The target is a bacterial ArsR family transcriptional regulator: MIKTILGSEVLEKVLIYFSQREKGYGREIAAFYDINVNQIQKQLKKLEEGAVLVSFLEGRTRVYQFNPSYIFLPELKALVQKAFQFYPSDQVEKLQMNRRRPRQTGKP

The starting nanobody, numbered sequentially like the target, is: QVQLQESGGGLVMTGGSLRLSCAVSGRTSIVAMVAWFRQAPGKEREFVSGMRWSSGTTYSADSVKDRFTISRDKTKNTVYLQMNSLKPEDTAVYYCAAALLSDTLFLGYTRFWIYWGQGTQVTVSS

Here is the predicted structure of the unmutated complex.
């Protein structure tokens, strides 16, 4: 668990979300975890201010992703993966579900 | 939680072929990518070929992409590296590696890959 080092379980969940999904926006992530959208938006803004995430408008929605130029990104992704290995299988499957493929995570 | 075991290494003559296997066991549902790396004596580990587990999409280093083919058997949770037209410079310890997220920006960055096998020696003689 890296939430103790990060100081926030919500921050850990946001990083895990982006480690498994390429892009995301606040209400989508909040609905996924059943967490208050303001808590998610606070973490997204914090991560963007620190250049960990970048955002772009896609239509009327501000969409975030990892900043490929973040100098510690490979180390961050490695750390996040070590935390992810302890996640429950049902959450792993849910995170890995592709919205374009309606069946289980990571399978054709 | 994920274990990787390579096999199929050995001695082969220049121009020959060899097929490596990597058995993936443990919590295999969490694996997002599997790759082969190699390390020649005195050199750093280098990316050879990798595969996105869900889609089967493959990636190979330019130096091997016309000679080496990565493939998988999902029913056996096994990844293969078919190596054809082998050269003495292919001599190395070959490692299987796994990552729990899909990413193509850091394929050659060894710290991105968090599970590693023990390696299998491939020796290509003249």
């Amino acid at each position: 668990m890296i939430k103790t080092i990060l100081g926030s379980e919500v921050l850990e969940k946001v990083l895990i979300y982006f480690s498994q999904r390429e892009k995301g926006y606040g209400r989508e992530i909040a609905a996924f975890y059943d967490i208050n959208v303001n808590q998610i938006q606070k973490q997204l803004k914090k991560l963007e201010e620190g250049a960990v995430l970048v955002s772009f408008l896609e239509g009327r929605t501000r969409v975030y992703q990892f900043n490929p130029s973040y100098i510690f990104l490979p180390e961050l992704k490695a750390l996040v993966q070590k935390a992810f290995q302890f996640y429950p299988s049902d959450q792993v499957e849910k995170l890995q579900m592709n919205r374009r493929r309606p069946r289980q995570t990571g399978k054709p | 939680q994920v274990q990787l075991q390579e096999s199929g290494g050995g001695l082969v003559m220049t121009g020959g072929s060899l097929r490596l296997s990597c058995a993936v066991s443990g919590r295999t549902s969490i694996v997002a990518m599997v790759a082969w790396f190699r390390q020649a004596p005195g050199k750093e580990r280098e990316f050879v070929s990798g595969m996105r587990w869900s889609s089967g999409t493959t990636y190979s280093a330019d130096s091997v992409k016309d000679r080496f083919t990565i493939s998988r058997d999902k029913t056996k949770n096994t990844v293969y590296l078919q190596m054809n037209s082998l050269k003495p410079e292919d001599t190395a310890v070959y490692y299987c590696a796994a990552a729990l997220l899909s990413d193509t920006l850091f394929l050659g960055y060894t710290r991105f890959w968090i599970y590693w096998g023990q390696g299998t020696q491939v020796t290509v003689s003249s």

All structures and effects on binding described here are computed predictions, not measurements.

The first candidate makes two changes in the nanobody's CDR3, L100Q and I114L. L100 lies against target Q81 and Q85 and hydrogen-bonds through its backbone to Q20 and Q81, while I114 also rests on Q81. The pair is computed to be strongly unfavorable, so the start remains the running best. No reliable binding pose emerges. A polar amide may be a poor substitute for leucine's nonpolar surface, but the two changes cannot be separated.

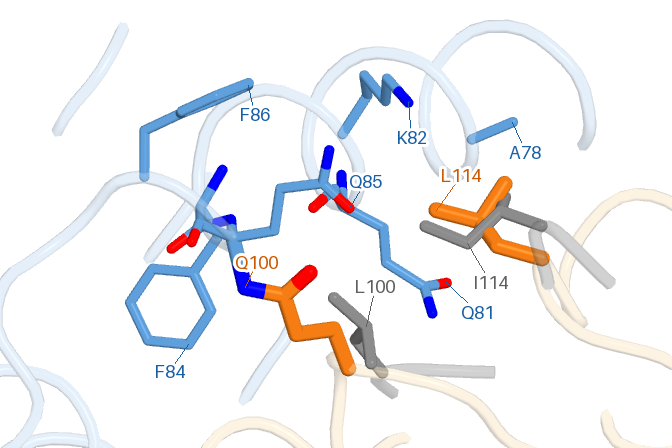
L100Q and I114L near target Q81, K82 and Q85, with old side chains gray, new ones orange and target residues blue. Throughout, dashed lines are the polar contacts of just the one model drawn; the text goes by what most predictions agree on, which may be fewer bonds.

L100F alone puts an aromatic ring in place of the leucine beside target Q81 and Q85. This is a predicted loss, and leucine stays. The complex has no dependable pose. Since phenylalanine is also hydrophobic, size or shape probably matters here.

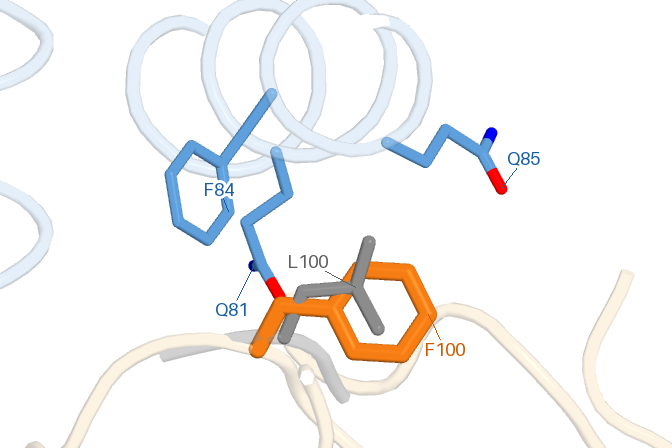
L100F beside target Q81, F84 and Q85.

Y109D replaces a CDR3 tyrosine that leans on target P74 and hydrogen-bonds to E75. Predicted binding is essentially unchanged, and the change is not kept. Aspartate only grazes P74 and loses the hydrogen bond, suggesting that the tyrosine's contacts contribute little.

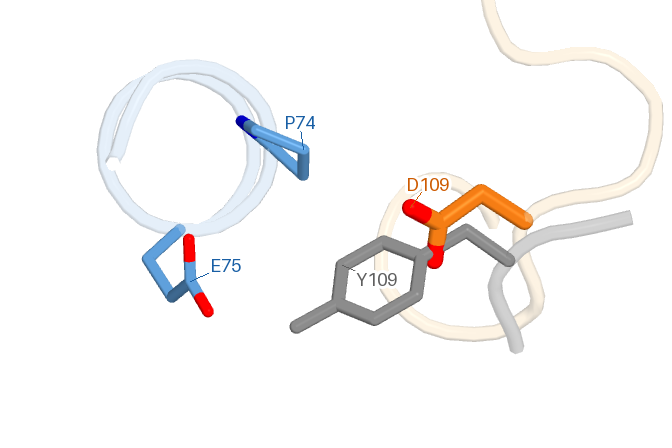
Y109D next to target P74 and E75.

The next candidate combines S29P in CDR1 with L101Y in CDR3. S29 brushes target Q96, and L101 nestles among S19, K77 and Q81. A large predicted loss rules the pair out. The nanobody cannot be placed with confidence; proline may restrict CDR1, or tyrosine may crowd the space that leucine fills.

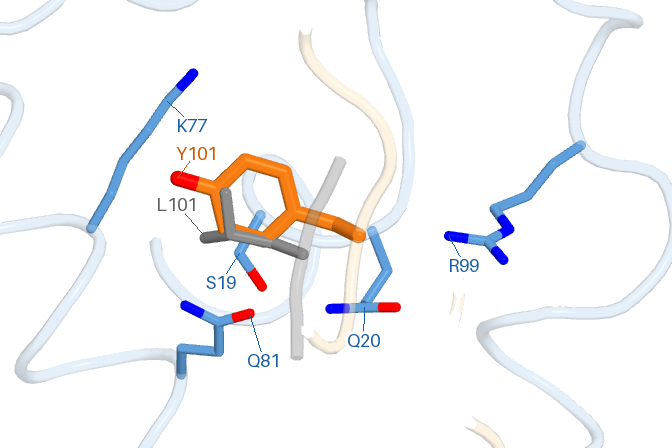
L101Y among target S19, Q20, K77 and Q81.

R111L and F112M change neighbors in CDR3. R111 makes only glancing contact with target E75 and A78, and F112 forms a backbone hydrogen bond to Q81. Together they give a large predicted gain and become part of the running best. L111 settles on A78, and M112 keeps the backbone bond while reaching P74 and K77, although nanobody F106 loses touch with K77. Aliphatic side chains seem to suit the nonpolar surface offered by alanine, proline and the stem of lysine, though neither change can be credited alone.

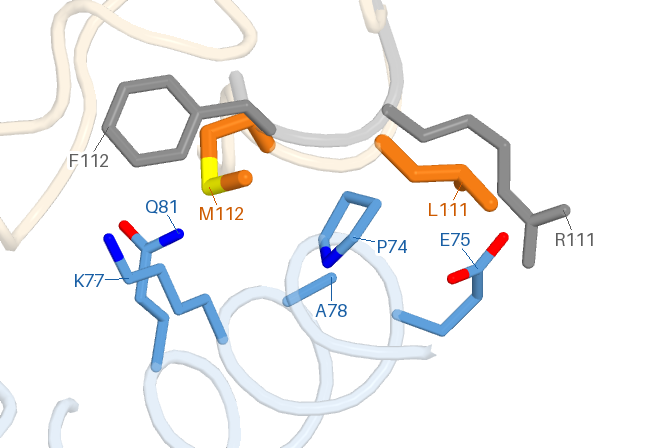
R111L and F112M along target P74, E75, K77, A78 and Q81.

In CDR1, I30L alters a residue that sits against target F84, Q85 and V92. The change is computed to be favorable and is carried forward. Leucine touches the same residues, so the contacts do not explain the gain. Moving the branch point away from the backbone may ease the fit on this largely hydrophobic patch.

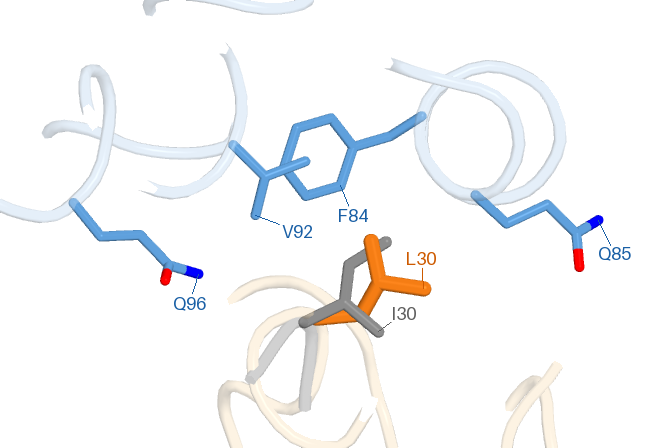
I30L against target F84, Q85, V92 and Q96.

L100I and S102G come next, both in CDR3. L100 adjoins target Q81 and Q85, whereas S102 just skims S19 and R99. The result is a large predicted loss, and both are discarded. No convincing pose is found. Isoleucine's branching could disturb the backbone hydrogen bonds at 100, or glycine could loosen the loop.

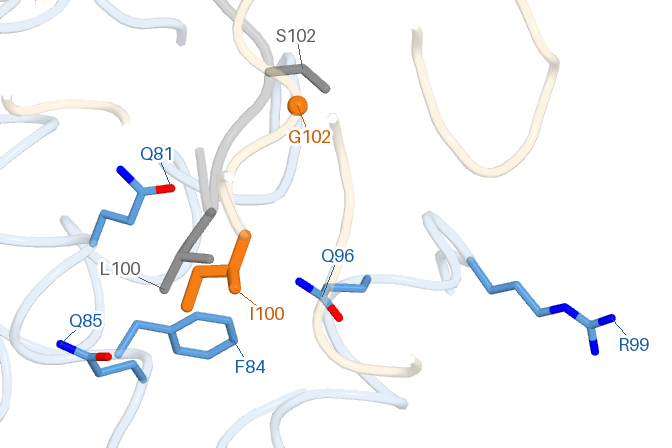
L100I and S102G with target Q81, F84, Q85, Q96 and R99.

L100R places a long, positively charged side chain where leucine meets target Q81 and Q85. It is computed to be strongly unfavorable, leaving the running best as it is. The pose is again uncertain, consistent with a site that prefers a compact nonpolar group.

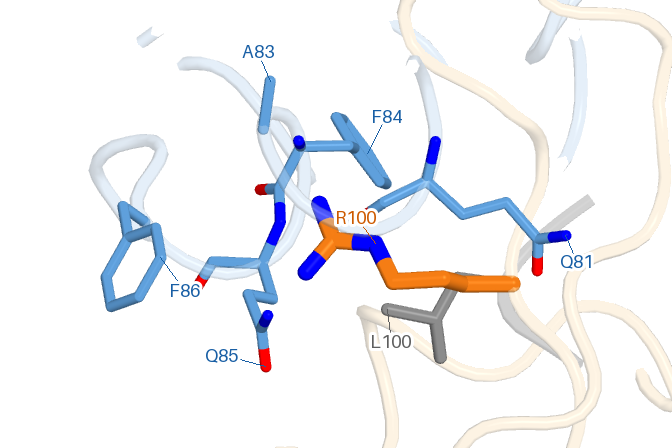
L100R near target Q81, F84 and Q85, with the variant overlaid on the earlier design's pose.

Another candidate pairs S29T with D103Y. In the running best, S29 has a backbone hydrogen bond with target Q96, and D103 in CDR3 forms a salt bridge with K77. The predicted loss is large, and neither change is retained. There is no trustworthy pose to inspect, but tyrosine cannot supply the negative charge that pairs with K77, which is one plausible cause.

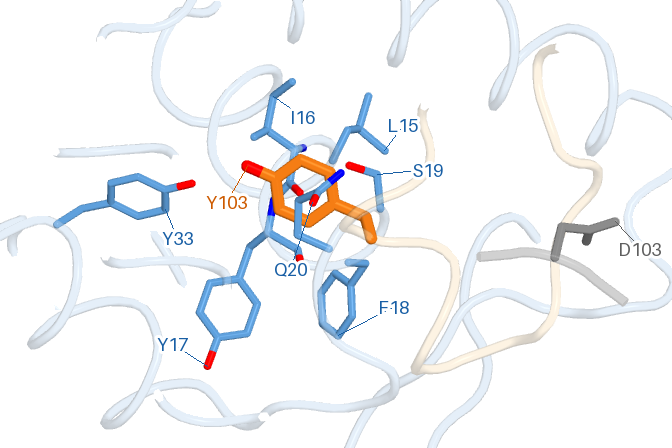
D103Y near target residues L15 to Q20 and Y33, with the variant overlaid on the earlier design's pose.

R27T and F106Y affect opposite ends of the interface. R27 in CDR1 hydrogen-bonds to target S89 and to the backbone of Q85 and Y87, while F106 in CDR3 covers L73 and P74. This candidate is computed to be much less favorable and is set aside. T27 has no lasting contact, and Y106 keeps only P74. Nanobody L105 and L111 also slip off P68 and A78, despite new contacts elsewhere. Threonine probably lacks arginine's reach, and the added hydroxyl at 106 may suit a nonpolar patch poorly.

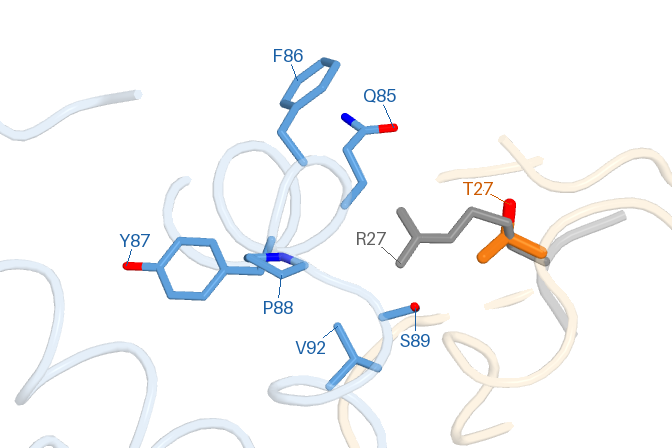
R27T facing target Q85, Y87, P88 and S89.

S29L and I114F enlarge the residue whose backbone bonds to target Q96 and the one resting on Q81. A large predicted loss follows, so the running best stands. L29 trades the hydrogen bond for contact with V92 and E93, and F114 spreads across A78, Q81 and K82. The lost bond or the extra bulk may be responsible; touching more of the target does not ensure a better prediction.

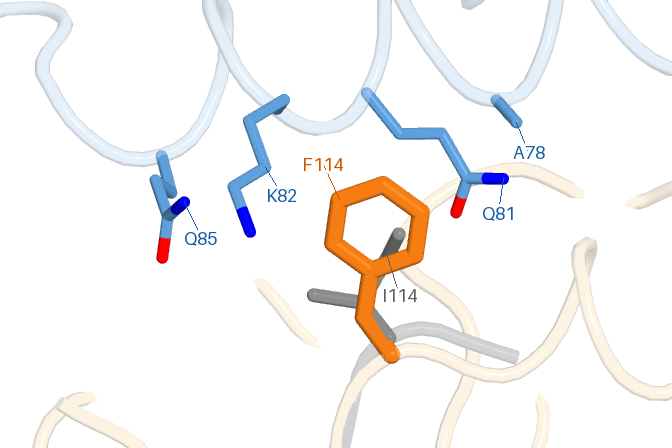
I114F over target A78, Q81, K82 and Q85.

L30D and Y109E introduce two acidic residues. L30 occupies the patch formed by target F84, Q85 and V92, and Y109 contacts P74 and E75. The combination is computed to be strongly unfavorable and is dropped. D30 only brushes V92 and Q96, E109 makes no stable contact, and nanobody R27 loses its bond to Q85. Because an acid at 109 was tolerated earlier, the charge at the hydrophobic position 30 is the likelier cause.

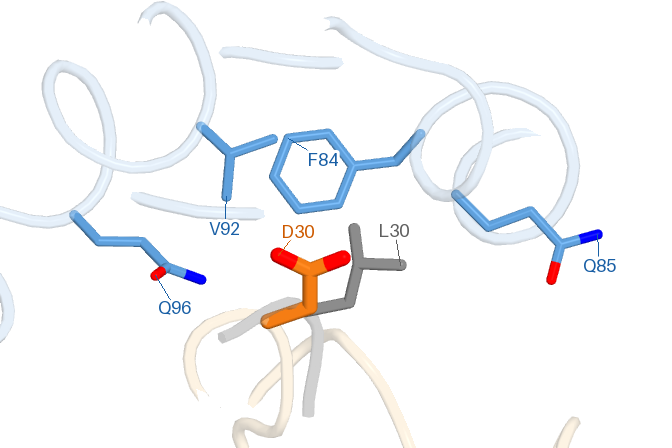
L30D near target F84, Q85, V92 and Q96.

The next changes are L101M and I114L. L101 lies among target S19, K77 and Q81, and I114 touches Q81. They bring a predicted gain, and both join the running best. M101 preserves the leucine's contacts and adds a backbone hydrogen bond to Q81, while L114 extends to K82. Methionine's flexibility may let the loop sit closer, though the gain belongs to the pair. The result also suggests that L100Q, more than I114L, hurt the first candidate.

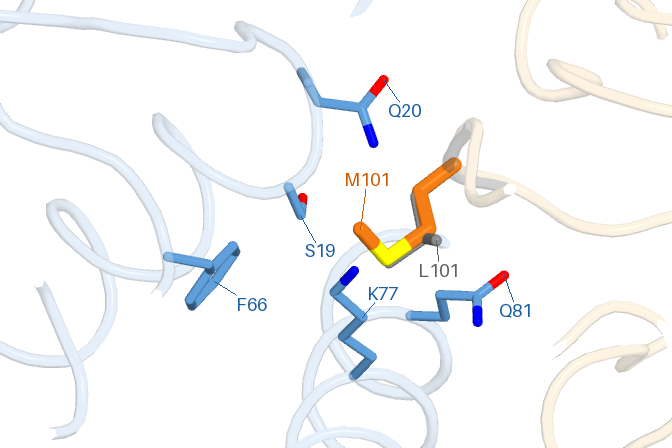
L101M among target S19, Q20, F66, K77 and Q81.

S29W is combined with Y109E. S29 still has its backbone bond with target Q96, and Y109 now rests only on P74. The outcome is a predicted loss, and the pair is not adopted. W29 loses the bond and merely skims S89, V92 and Q96, E109 has no consistent partner, and nanobody R27 gives up its bond to Y87. A bulky ring at 29 may displace the neighboring part of CDR1.

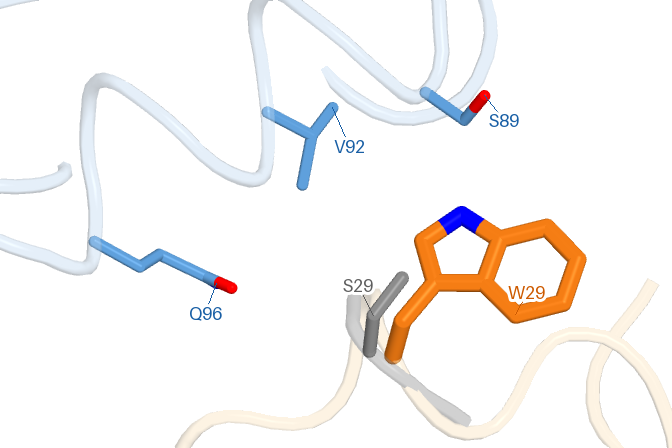
S29W beside target S89, V92 and Q96.

S54G changes a CDR2 serine that lightly touches target R99, and F106H changes the ring over L73 and P74. This candidate is computed to be markedly unfavorable and goes no further. G54 has no persistent contact, and H106 keeps P74 but loses L73; added contacts from nanobody D103 and M112 do not compensate. As with tyrosine, a more polar ring seems to suit L73 poorly, although glycine may contribute.

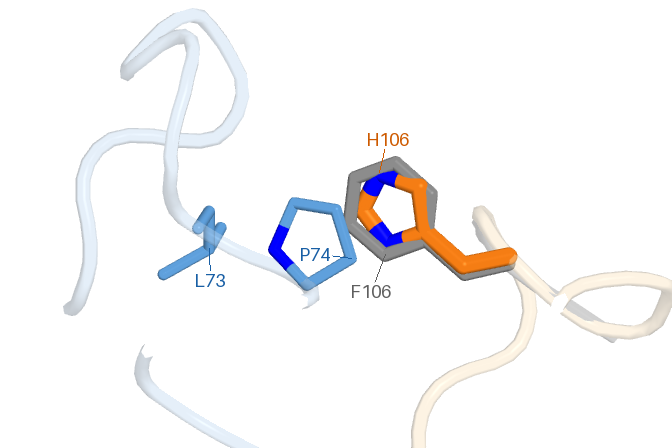
F106H at target L73 and P74.

L100I returns, now with Y109N. In the running best, L100 lies against target Q81, F84 and Q85, with backbone bonds to Q20 and Q81, and Y109 leans on P74. The running best is retained after a large predicted loss. I100 keeps all of leucine's contacts, N109 hardly reaches P74, and nanobody L30 loses F84. The contacts offer no clear explanation, but isoleucine may subtly shift the packing around F84.

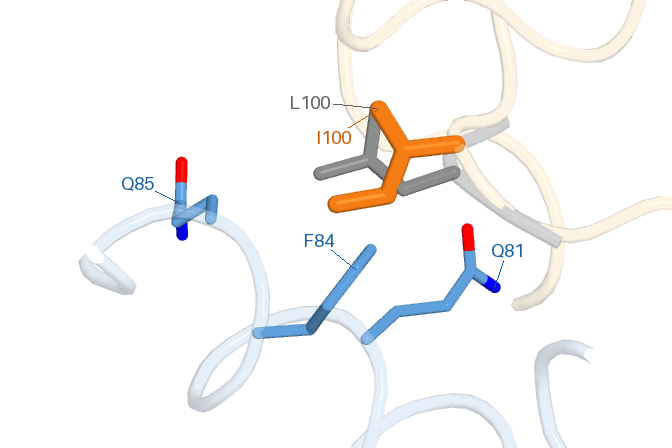
L100I against target Q81, F84 and Q85.

D103G and L111M alter the aspartate paired with target K77 and the leucine lying on E75 and A78. The pair is computed to be strongly unfavorable and is not kept. G103 no longer holds any target contact, and M111 shifts to P74 and E75, leaving A78. Losing the salt bridge is a likely cause, though the shift at 111 may also count.

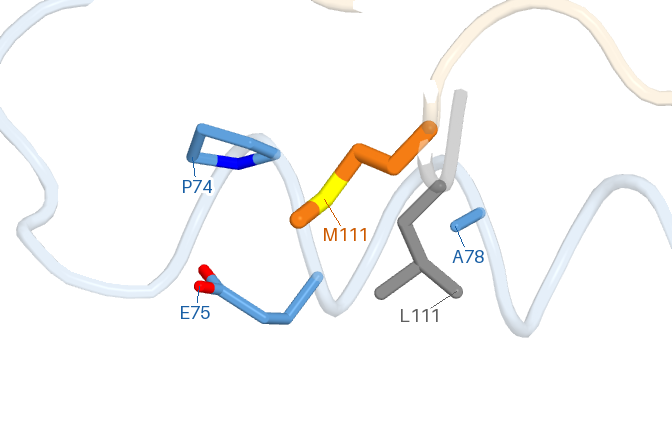
L111M near target P74, E75 and A78.

The best design overall carries I30L, L101M, R111L, F112M and I114L, a large predicted gain over the start, with a confidently modelled interface: QVQLQESGGGLVMTGGSLRLSCAVSGRTSLVAMVAWFRQAPGKEREFVSGMRWSSGTTYSADSVKDRFTISRDKTKNTVYLQMNSLKPEDTAVYYCAAALMSDTLFLGYTLMWLYWGQGTQVTVSS

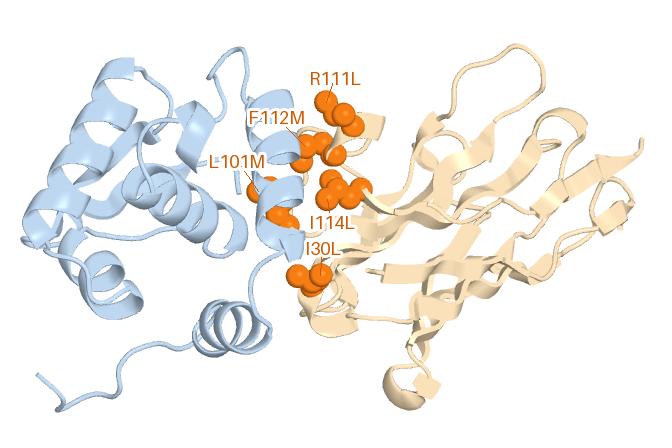
The final complex, with the target pale blue, the nanobody pale orange and side chains that differ from the start as orange spheres.

The predictions favor a binder that covers the target's helical surface from L73 to Q85 with well-fitted hydrophobic side chains, anchored by backbone hydrogen bonds to Q81. On the nanobody, this means leucine at 100, methionine at 101 and 112, leucine at 111 and 114, and phenylalanine at 106. In CDR1, leucine at 30 suits the target's F84 and V92 patch.

Around this core, they favor arginine at 27 to reach the target backbone at Q85 and Y87, a small serine at 29 near Q96, and aspartate at 103 opposite K77. These preferences, like those at 101, 106, 111, 112 and 114, rest on paired changes. Position 109 appears more forgiving. The predictions argue against replacing L100, even with isoleucine, and more tentatively against charge at 30, polar rings at 106, bulky side chains at 29, aromatics at 101 or 114, and removing the salt bridge.